The target was a helix-turn-helix protein from Akkermansia glycaniphila: MEQKRIGLNIIGENLRRIRKSKKWTQTALIAHCQIMGWQLSRESLAKVETGLRRVNDAEVCLFAKVLRCPIDALMEGADEFLLAVARHGPDVS

The starting design was a 65-residue minibinder: SRHFRILLRRLRATPAWREKREVLRVYLEHHEQGVIHFSPRILRRVKALLARVSAAYAAEEAANQ

The predicted pose of the binder on its target:
């Protein structure tokens, strides 16, 4: 039984799936990002894909642009994770 | 030349010949699309790098037969 992936973002599994459907390695995706001016490291991308790194709204848009896919493709199937990933933020400080 | 320096840094950070070839193809593709600009002199260097990396990849595959 695979453990539930309650991570820090809702797009990582979809991002990995879309990237692999294009036959791109993580290195190729990073090259695309760097060309558009986004200095995303391969280590950071790996963490995004496994849910170990938060992703902000601008980054979601940039991933969609790099992959030439609609934003909705990155959000597919994420409904059950929304509350777990969403934080109440620093208002608790 | 800014993109050329970024490309070289990426190649140094990418040890596998197959992945180096992939990076070079991505950069050449973006040059062809007009998204980035390589001067004719730099373009020749990028193409020469792709040829050398592709040969190294082919040699590695042959050695693994």
């Amino acid at each position: 039984m695979e453990q539930k992936r309650i991570g820090l973002n809702i797009i990582g599994e979809n991002l990995r799936r879309i990237r692999k459907s294009k036959k791109w390695t993580q290195t190729a995706l990073i090259a695309h990002c760097q060309i558009m001016g986004w200095q995303l490291s391969r280590e950071s991308l790996a963490k995004v894909e496994t849910g170990l790194r938060r992703v902000n709204d601008a980054e979601v848009c940039l991933f969609a642009k790099v992959l030439r896919c609609p934003i909705d493709a990155l959000m597919e199937g994420a409904d059950e994770f929304l509350l777990a990933v969403a934080r109440h933020g620093p208002d608790v400080s | 030349s800014r993109h050329f320096r970024i490309l070289l840094r990426r190649l140094r950070a990418t040890p596998a010949w197959r992945e180096k070839r992939e990076v070079l193809r991505v950069y050449l593709e973006h040059h062809e699309q007009g998204v980035i600009h390589f001067s004719p002199r730099i373009l020749r260097r990028v193409k020469a790098l792709l040829a050398r990396v592709s040969a190294a990849y082919a040699a590695e595959e042959a050695a693994n037969q």

The site on the target comprised the helical residues Thr27, Ala28, Ile30, Ala31, His32, Gln34 and Ile35, flanked by Thr25, Gly37 and Gln39 in loops. The binder faced it with its first two helices. All structures and binding effects described here were predicted by computation, and none was measured. Each round edited the best binder so far, called the template, and was judged against it.

## Round 1: Glu22Arg

Glu22, in the binder's second helix, hydrogen-bonded to target Thr25 and lay against Thr25 and Ala28. With Glu22Arg, predicted affinity fell. The variant could not be placed reliably, leaving its contacts unknown, but a longer, positively charged side chain may have suited this spot poorly.

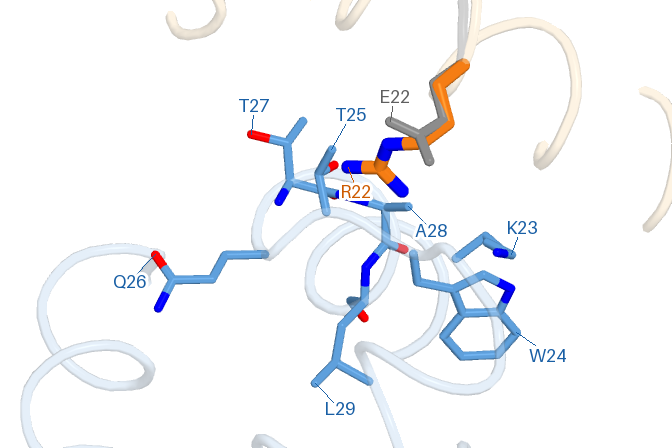
Glu22Arg overlaid on the template's pose near target Thr25 and Ala28, with the old side chain gray, the new one orange and target residues blue. These views use one predicted model apiece and draw its polar contacts as dashes; the discussion ignores those that don't recur across predictions.

## Round 2: His3Phe/Val23Gln

His3, in the first helix, grazed target Ile35, while Val23, in the second, rested on target Ala31. His3Phe/Val23Gln was predicted to bind more weakly. No dependable complex emerged. Placing polar glutamine against alanine's methyl group was one possible cost, although the two edits were not separated.

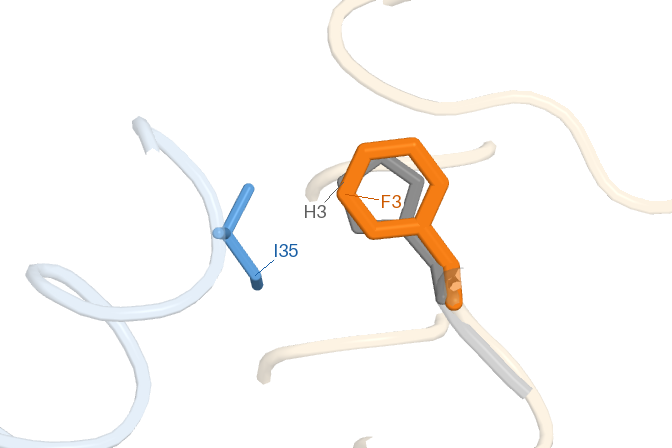
His3Phe superimposed on the template's pose beside target Ile35.

## Round 3: Glu22Trp

Glu22Trp put a large aromatic group in place of the glutamate that met target Thr25 and Ala28. It underperformed in silico, and its position on the target was uncertain. Together with the arginine result, this suggested that position 22 tolerated bulk poorly.

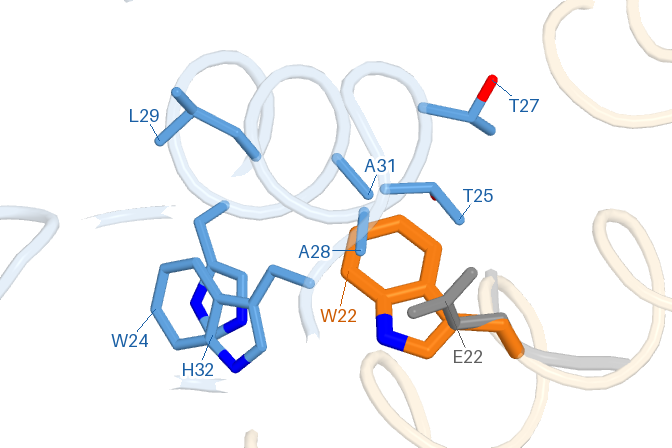
Glu22Trp overlaid on the template's pose near target Thr25, Ala28 and His32.

## Round 4: Val26Tyr

Val26, in the second helix, sat against target Ala31 and His32. Val26Tyr was predicted to diminish binding. The modelled complex was unreliable, but a phenol ring may have been too large for a space occupied by valine.

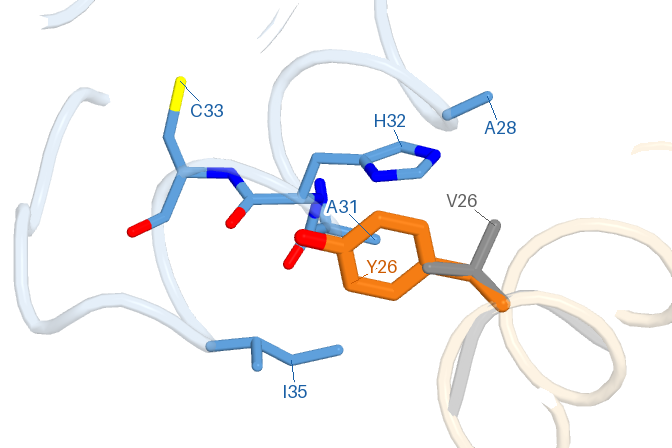
Val26Tyr laid onto the template's pose among target Ala28, Ala31, His32 and Ile35.

## Round 5: Glu19Leu

Glu19, also in the second helix, leaned on target Thr27 and hydrogen-bonded to it. Predicted affinity was lower for Glu19Leu, which found no clear binding position. Leucine's side chain cannot accept a hydrogen bond, so the loss of that polar link was a likely cause.

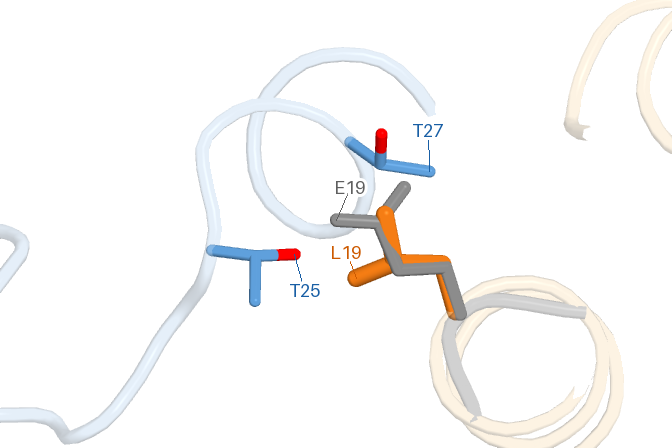
Glu19Leu superimposed on the template's pose near target Thr25 and Thr27.

## Round 6: Arg18Lys/Tyr27Leu

In the second helix, Arg18 brushed target Thr25 and Tyr27 lay against target Ile35. Arg18Lys/Tyr27Leu underperformed the template in silico, with no trustworthy contacts to inspect. Lysine preserved the charge, so losing tyrosine's broad ring seemed the likelier cost, though neither edit was tested alone.

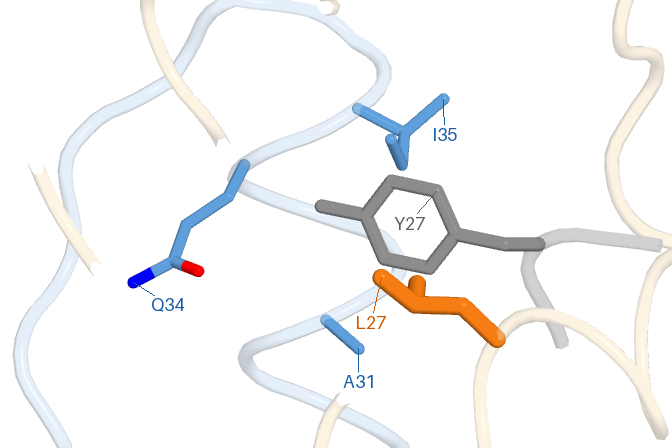
Tyr27Leu beside target Ala31, Gln34 and Ile35.

## Round 7: Val26Asn/Val35Ala

Val26Asn/Val35Ala changed the valine that met target Ala31 and His32, along with a binder loop valine that only skimmed target Ile35. Predicted affinity dropped, and the docking was unresolved. Asparagine may have been too polar for position 26, but the smaller loop residue could also have contributed.

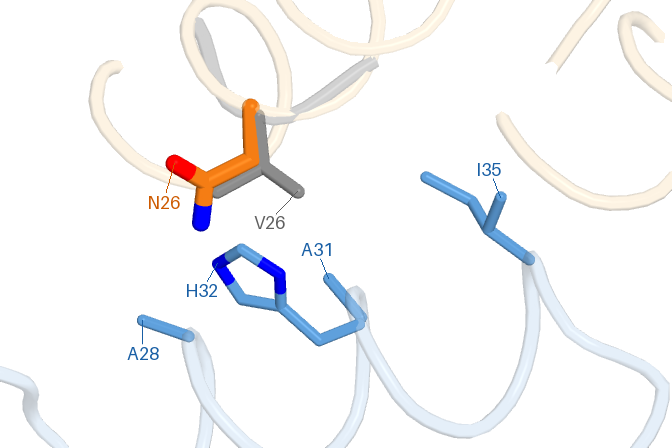
Val26Asn overlaid on the template's pose near target Ala31 and His32.

## Round 8: Arg18Ser/Glu19Ala

Arg18Ser/Glu19Ala shortened two neighbors, the arginine lightly touching target Thr25 and the glutamate bonded to target Thr27. The pair was predicted to weaken binding. Although no firm pose resulted, alanine, like leucine before it, could not have supplied glutamate's hydrogen bond.

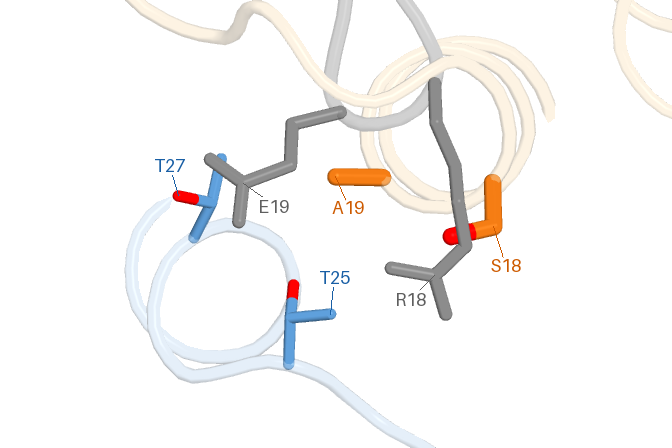
Arg18Ser/Glu19Ala next to target Thr25 and Thr27.

## Round 9: Glu19Ser/Val26Phe

Glu19Ser/Val26Phe replaced both the partner of target Thr27 and the valine against target Ala31 and His32. This variant was predicted to bind more weakly, in an uncertain orientation. Serine may have lacked the necessary reach, and phenylalanine may have been too bulky, as tyrosine had seemed to be.

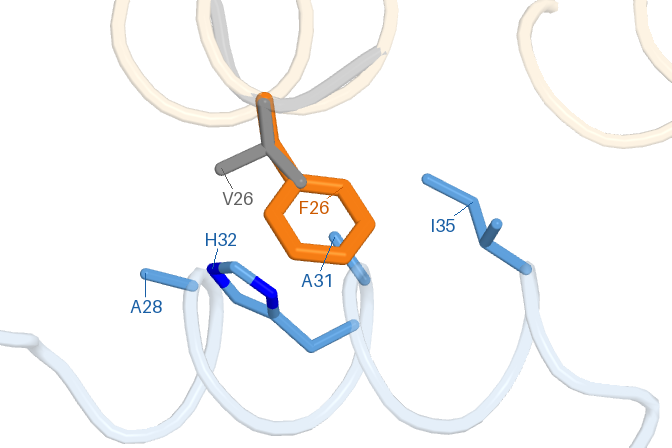
Val26Phe laid onto the template's pose near target Ala31 and His32.

## Round 10: Arg10Leu/Glu22Asn

Arg10, in the first helix, hydrogen-bonded to target Gln34, and Glu22 to target Thr25. With Arg10Leu/Glu22Asn, predicted affinity rose, and the variant became the template.

Leu10 settled against target Ala31 and Gln34, while Asn22 only grazed Thr25. Binder Glu19 moved its hydrogen bond from target Thr27 to Thr25, taking over Glu22's former partner. Leucine's nonpolar contact may have been worth more than the flexible arginine's hydrogen bond, and asparagine may have made room for Glu19. The credit could not be divided between them.

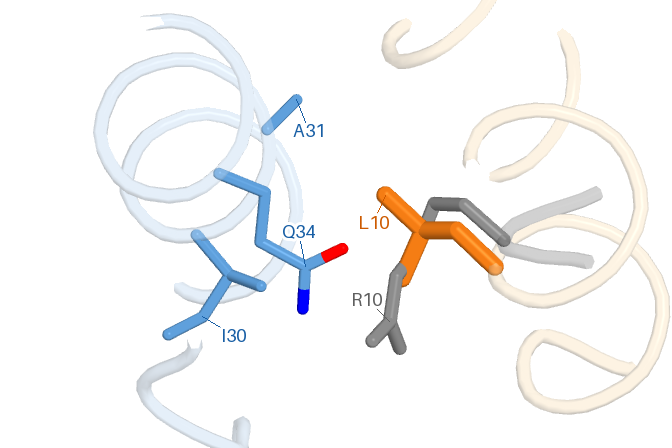
Arg10Leu beside target Ile30, Ala31 and Gln34.

## Round 11: Val26Pro/Tyr27Glu

Val26Pro/Tyr27Glu altered the adjacent residues covering target Ala31, His32 and Ile35. Predicted affinity fell sharply, and no credible complex formed. Proline lacks the backbone NH that a helix needs, and glutamate put a charge where a ring had met isoleucine. Either could have disrupted the center of the interface.

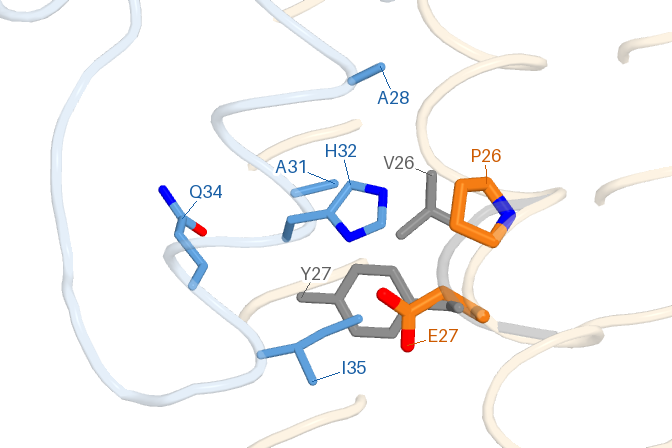
Val26Pro/Tyr27Glu overlaid on the template's pose near target Ala31, His32 and Ile35.

## Round 12: Asn22His/His30Leu

Asn22 made slight contact with target Thr25, while His30, farther along the second helix, rested on target His32 and Ile35. Asn22His/His30Leu was predicted to bind much more weakly. With the pose in doubt, the cause could have been renewed bulk at position 22, the loss of the ring at position 30, or both.

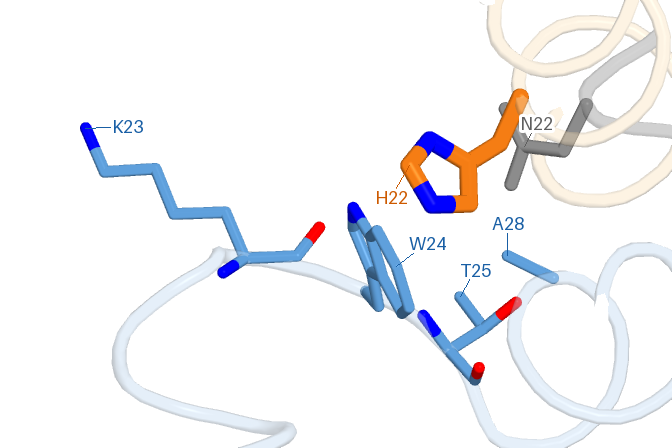
Asn22His near target Thr25 and Ala28.

## Round 13: Glu19Pro

Glu19 now hydrogen-bonded to target Thr25 and lay against Thr25 and Thr27. Glu19Pro greatly underperformed in silico and could not be located with confidence. Proline removed the hydrogen-bonding group and may also have distorted the helix.

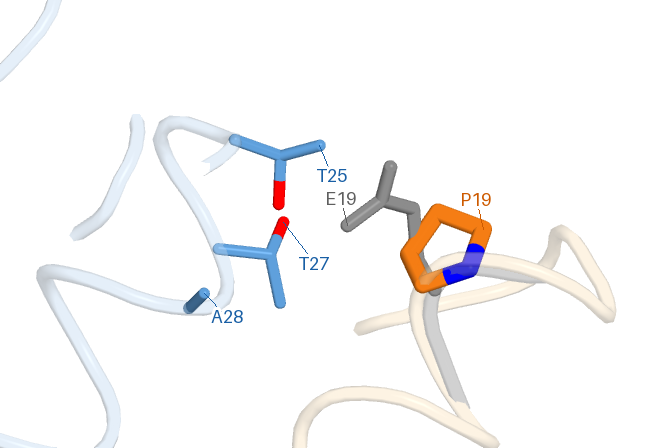
Glu19Pro superimposed on the template's pose near target Thr25 and Thr27.

## Round 14: Leu10Ser/Tyr27Glu

Leu10 contacted target Ala31 and Gln34, and Tyr27 covered target Ile35. For Leu10Ser/Tyr27Glu, predicted affinity was far lower. The arrangement of the chains was unclear, but both edits traded a sizable hydrophobic surface for a polar group, probably leaving the target helix less well covered.

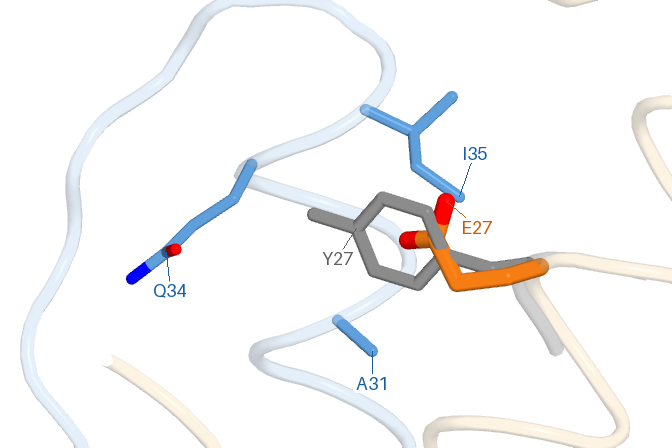
Tyr27Glu laid onto the template's pose beside target Gln34 and Ile35.

## Round 15: Glu19Asn

Glu19Asn substituted a shorter, neutral amide for the carboxylate bonded to target Thr25. The edit was predicted to diminish binding greatly, and it yielded no reliable contacts. Because asparagine can still form hydrogen bonds, polarity alone seemed insufficient: glutamate's length, charge or helix preference probably mattered.

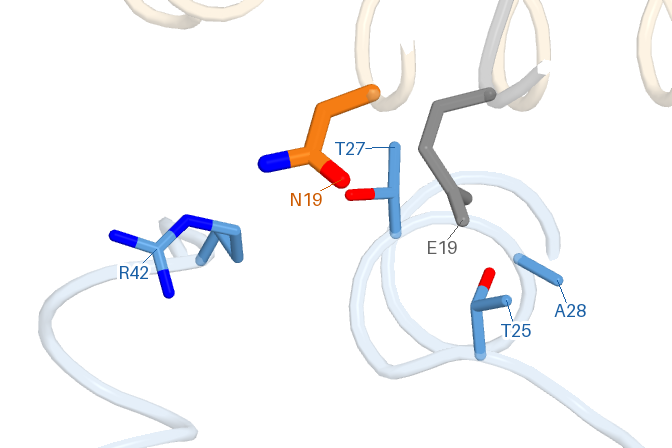
Glu19Asn near target Thr25, Thr27 and Arg42.

## Round 16: Ile6Val/Leu10Val

In the first helix, Ile6 skimmed target Gln34 and Leu10 lay against target Ala31 and Gln34. Predicted affinity plunged with Ile6Val/Leu10Val, whose placement was ambiguous. Both residues stayed hydrophobic but became smaller, so they may have fallen short of the target. Valine also favors helices less than leucine does.

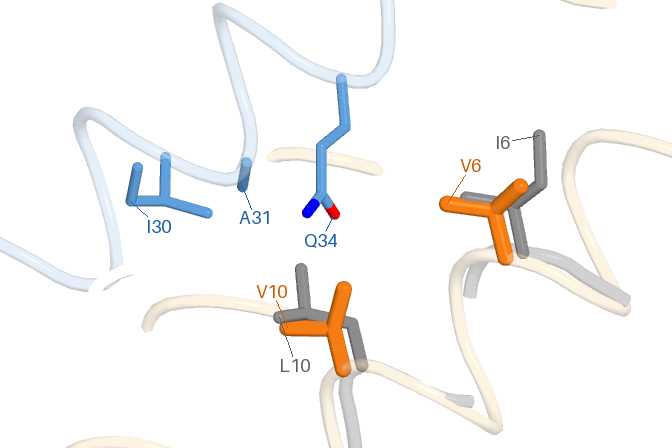
Ile6Val/Leu10Val facing target Ile30, Ala31 and Gln34.

## Round 17: Val26Ile

Val26Ile added one carbon to the side chain resting on target Ala31 and His32. The variant was predicted to bind much more tightly and was carried forward as the template.

Ile26 kept both contacts and also reached target Ala28, although binder Glu19 no longer lay against target Thr27. Since this edit stood alone, the gain belonged to it. Isoleucine probably filled space that valine had left empty, without the bulk of an aromatic ring, the polarity of asparagine or the backbone strain of proline.

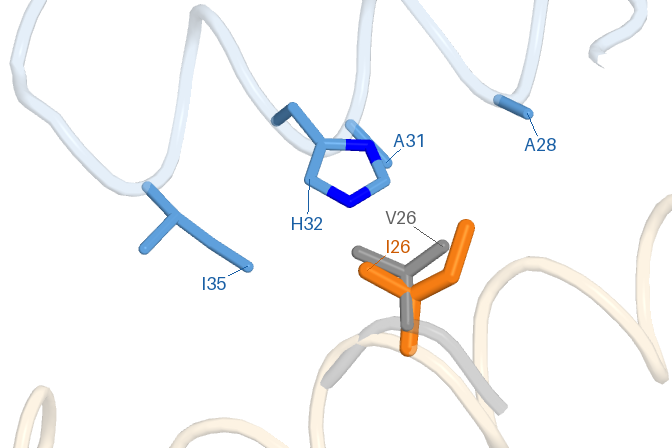
Val26Ile among target Ala28, Ala31, His32 and Ile35.

## Round 18: Ile6Val/Leu10Tyr

In the new template, Ile6 rested on target Gln34, and Leu10 on target Ile30 and Ala31. Ile6Val/Leu10Tyr underperformed by a wide margin in silico, without a dependable pose. Tyrosine may have crowded the target helix. However, Ile6Val was also present in round 16, so neither loss could be assigned to position 10 alone.

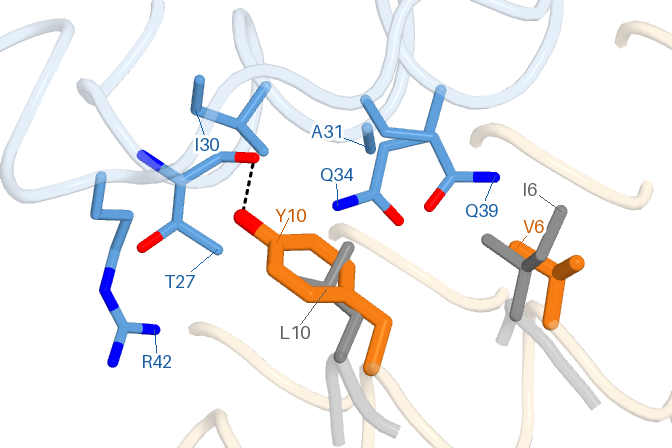
Ile6Val/Leu10Tyr near target Ile30, Ala31, Gln34 and Gln39.

## Round 19: Ile6Asp/Asn22Thr

Ile6 lay against target Gln34, and Asn22 brushed target Thr25 and Ala28. Ile6Asp/Asn22Thr was predicted to boost binding, and both edits were kept.

Asp6 hydrogen-bonded to Gln39 in the target's loop, while Thr22 only grazed Ala28. Elsewhere in the binder, His3 settled onto target Ile35, Leu10 regained target Gln34, and Tyr27 formed a hydrogen bond to Gln34. Aspartate offered glutamine's amide a partner that neither isoleucine nor valine could, which may have seated the first helix better. A contribution from Thr22 could not be excluded.

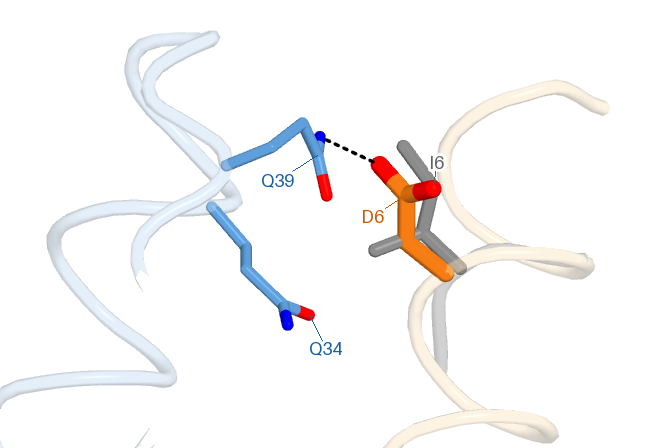
Ile6Asp beside target Gln34 and Gln39.

## The resulting design

The best design overall came from round 19: SRHFRDLLRLLRATPAWREKRTVLRIYLEHHEQGVIHFSPRILRRVKALLARVSAAYAAEEAANQ

It differed from the start by Ile6Asp/Arg10Leu/Glu22Thr/Val26Ile. Its predicted affinity was far higher, and its interface was modelled with confidence.

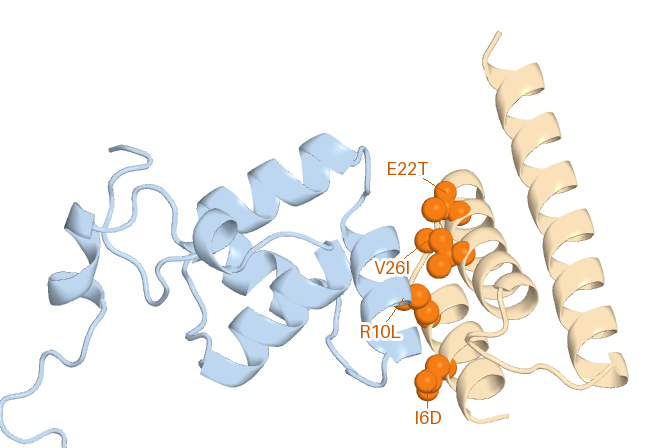
The whole final complex, with the target pale blue, the binder pale orange and side chains that differ from the start as orange spheres.

## What the target wanted

The predictions favored medium-sized aliphatic side chains around target Ala31. Binder Ile26, covering target Ala28, Ala31 and His32, gave the clearest gain, and Leu10 met target Ile30, Ala31 and Gln34. Binder His3, Tyr27 and His30 gathered their rings around target Ile35, with Tyr27 also hydrogen-bonding to Gln34. Replacing any of these rings lowered predicted affinity, though always alongside another edit.

At the edges, the predictions favored acidic residues able to reach polar loop partners: binder Glu19 for target Thr25, and binder Asp6 for target Gln39. Position 22 did best with a small polar residue making little contact.

They argued against replacing Glu19, placing large side chains at position 22, or putting an aromatic ring at position 26. With less certainty, because the edits came in pairs, they also disfavored asparagine or proline at position 26, glutamate or leucine at position 27, valine at position 6, and serine, valine or tyrosine at position 10.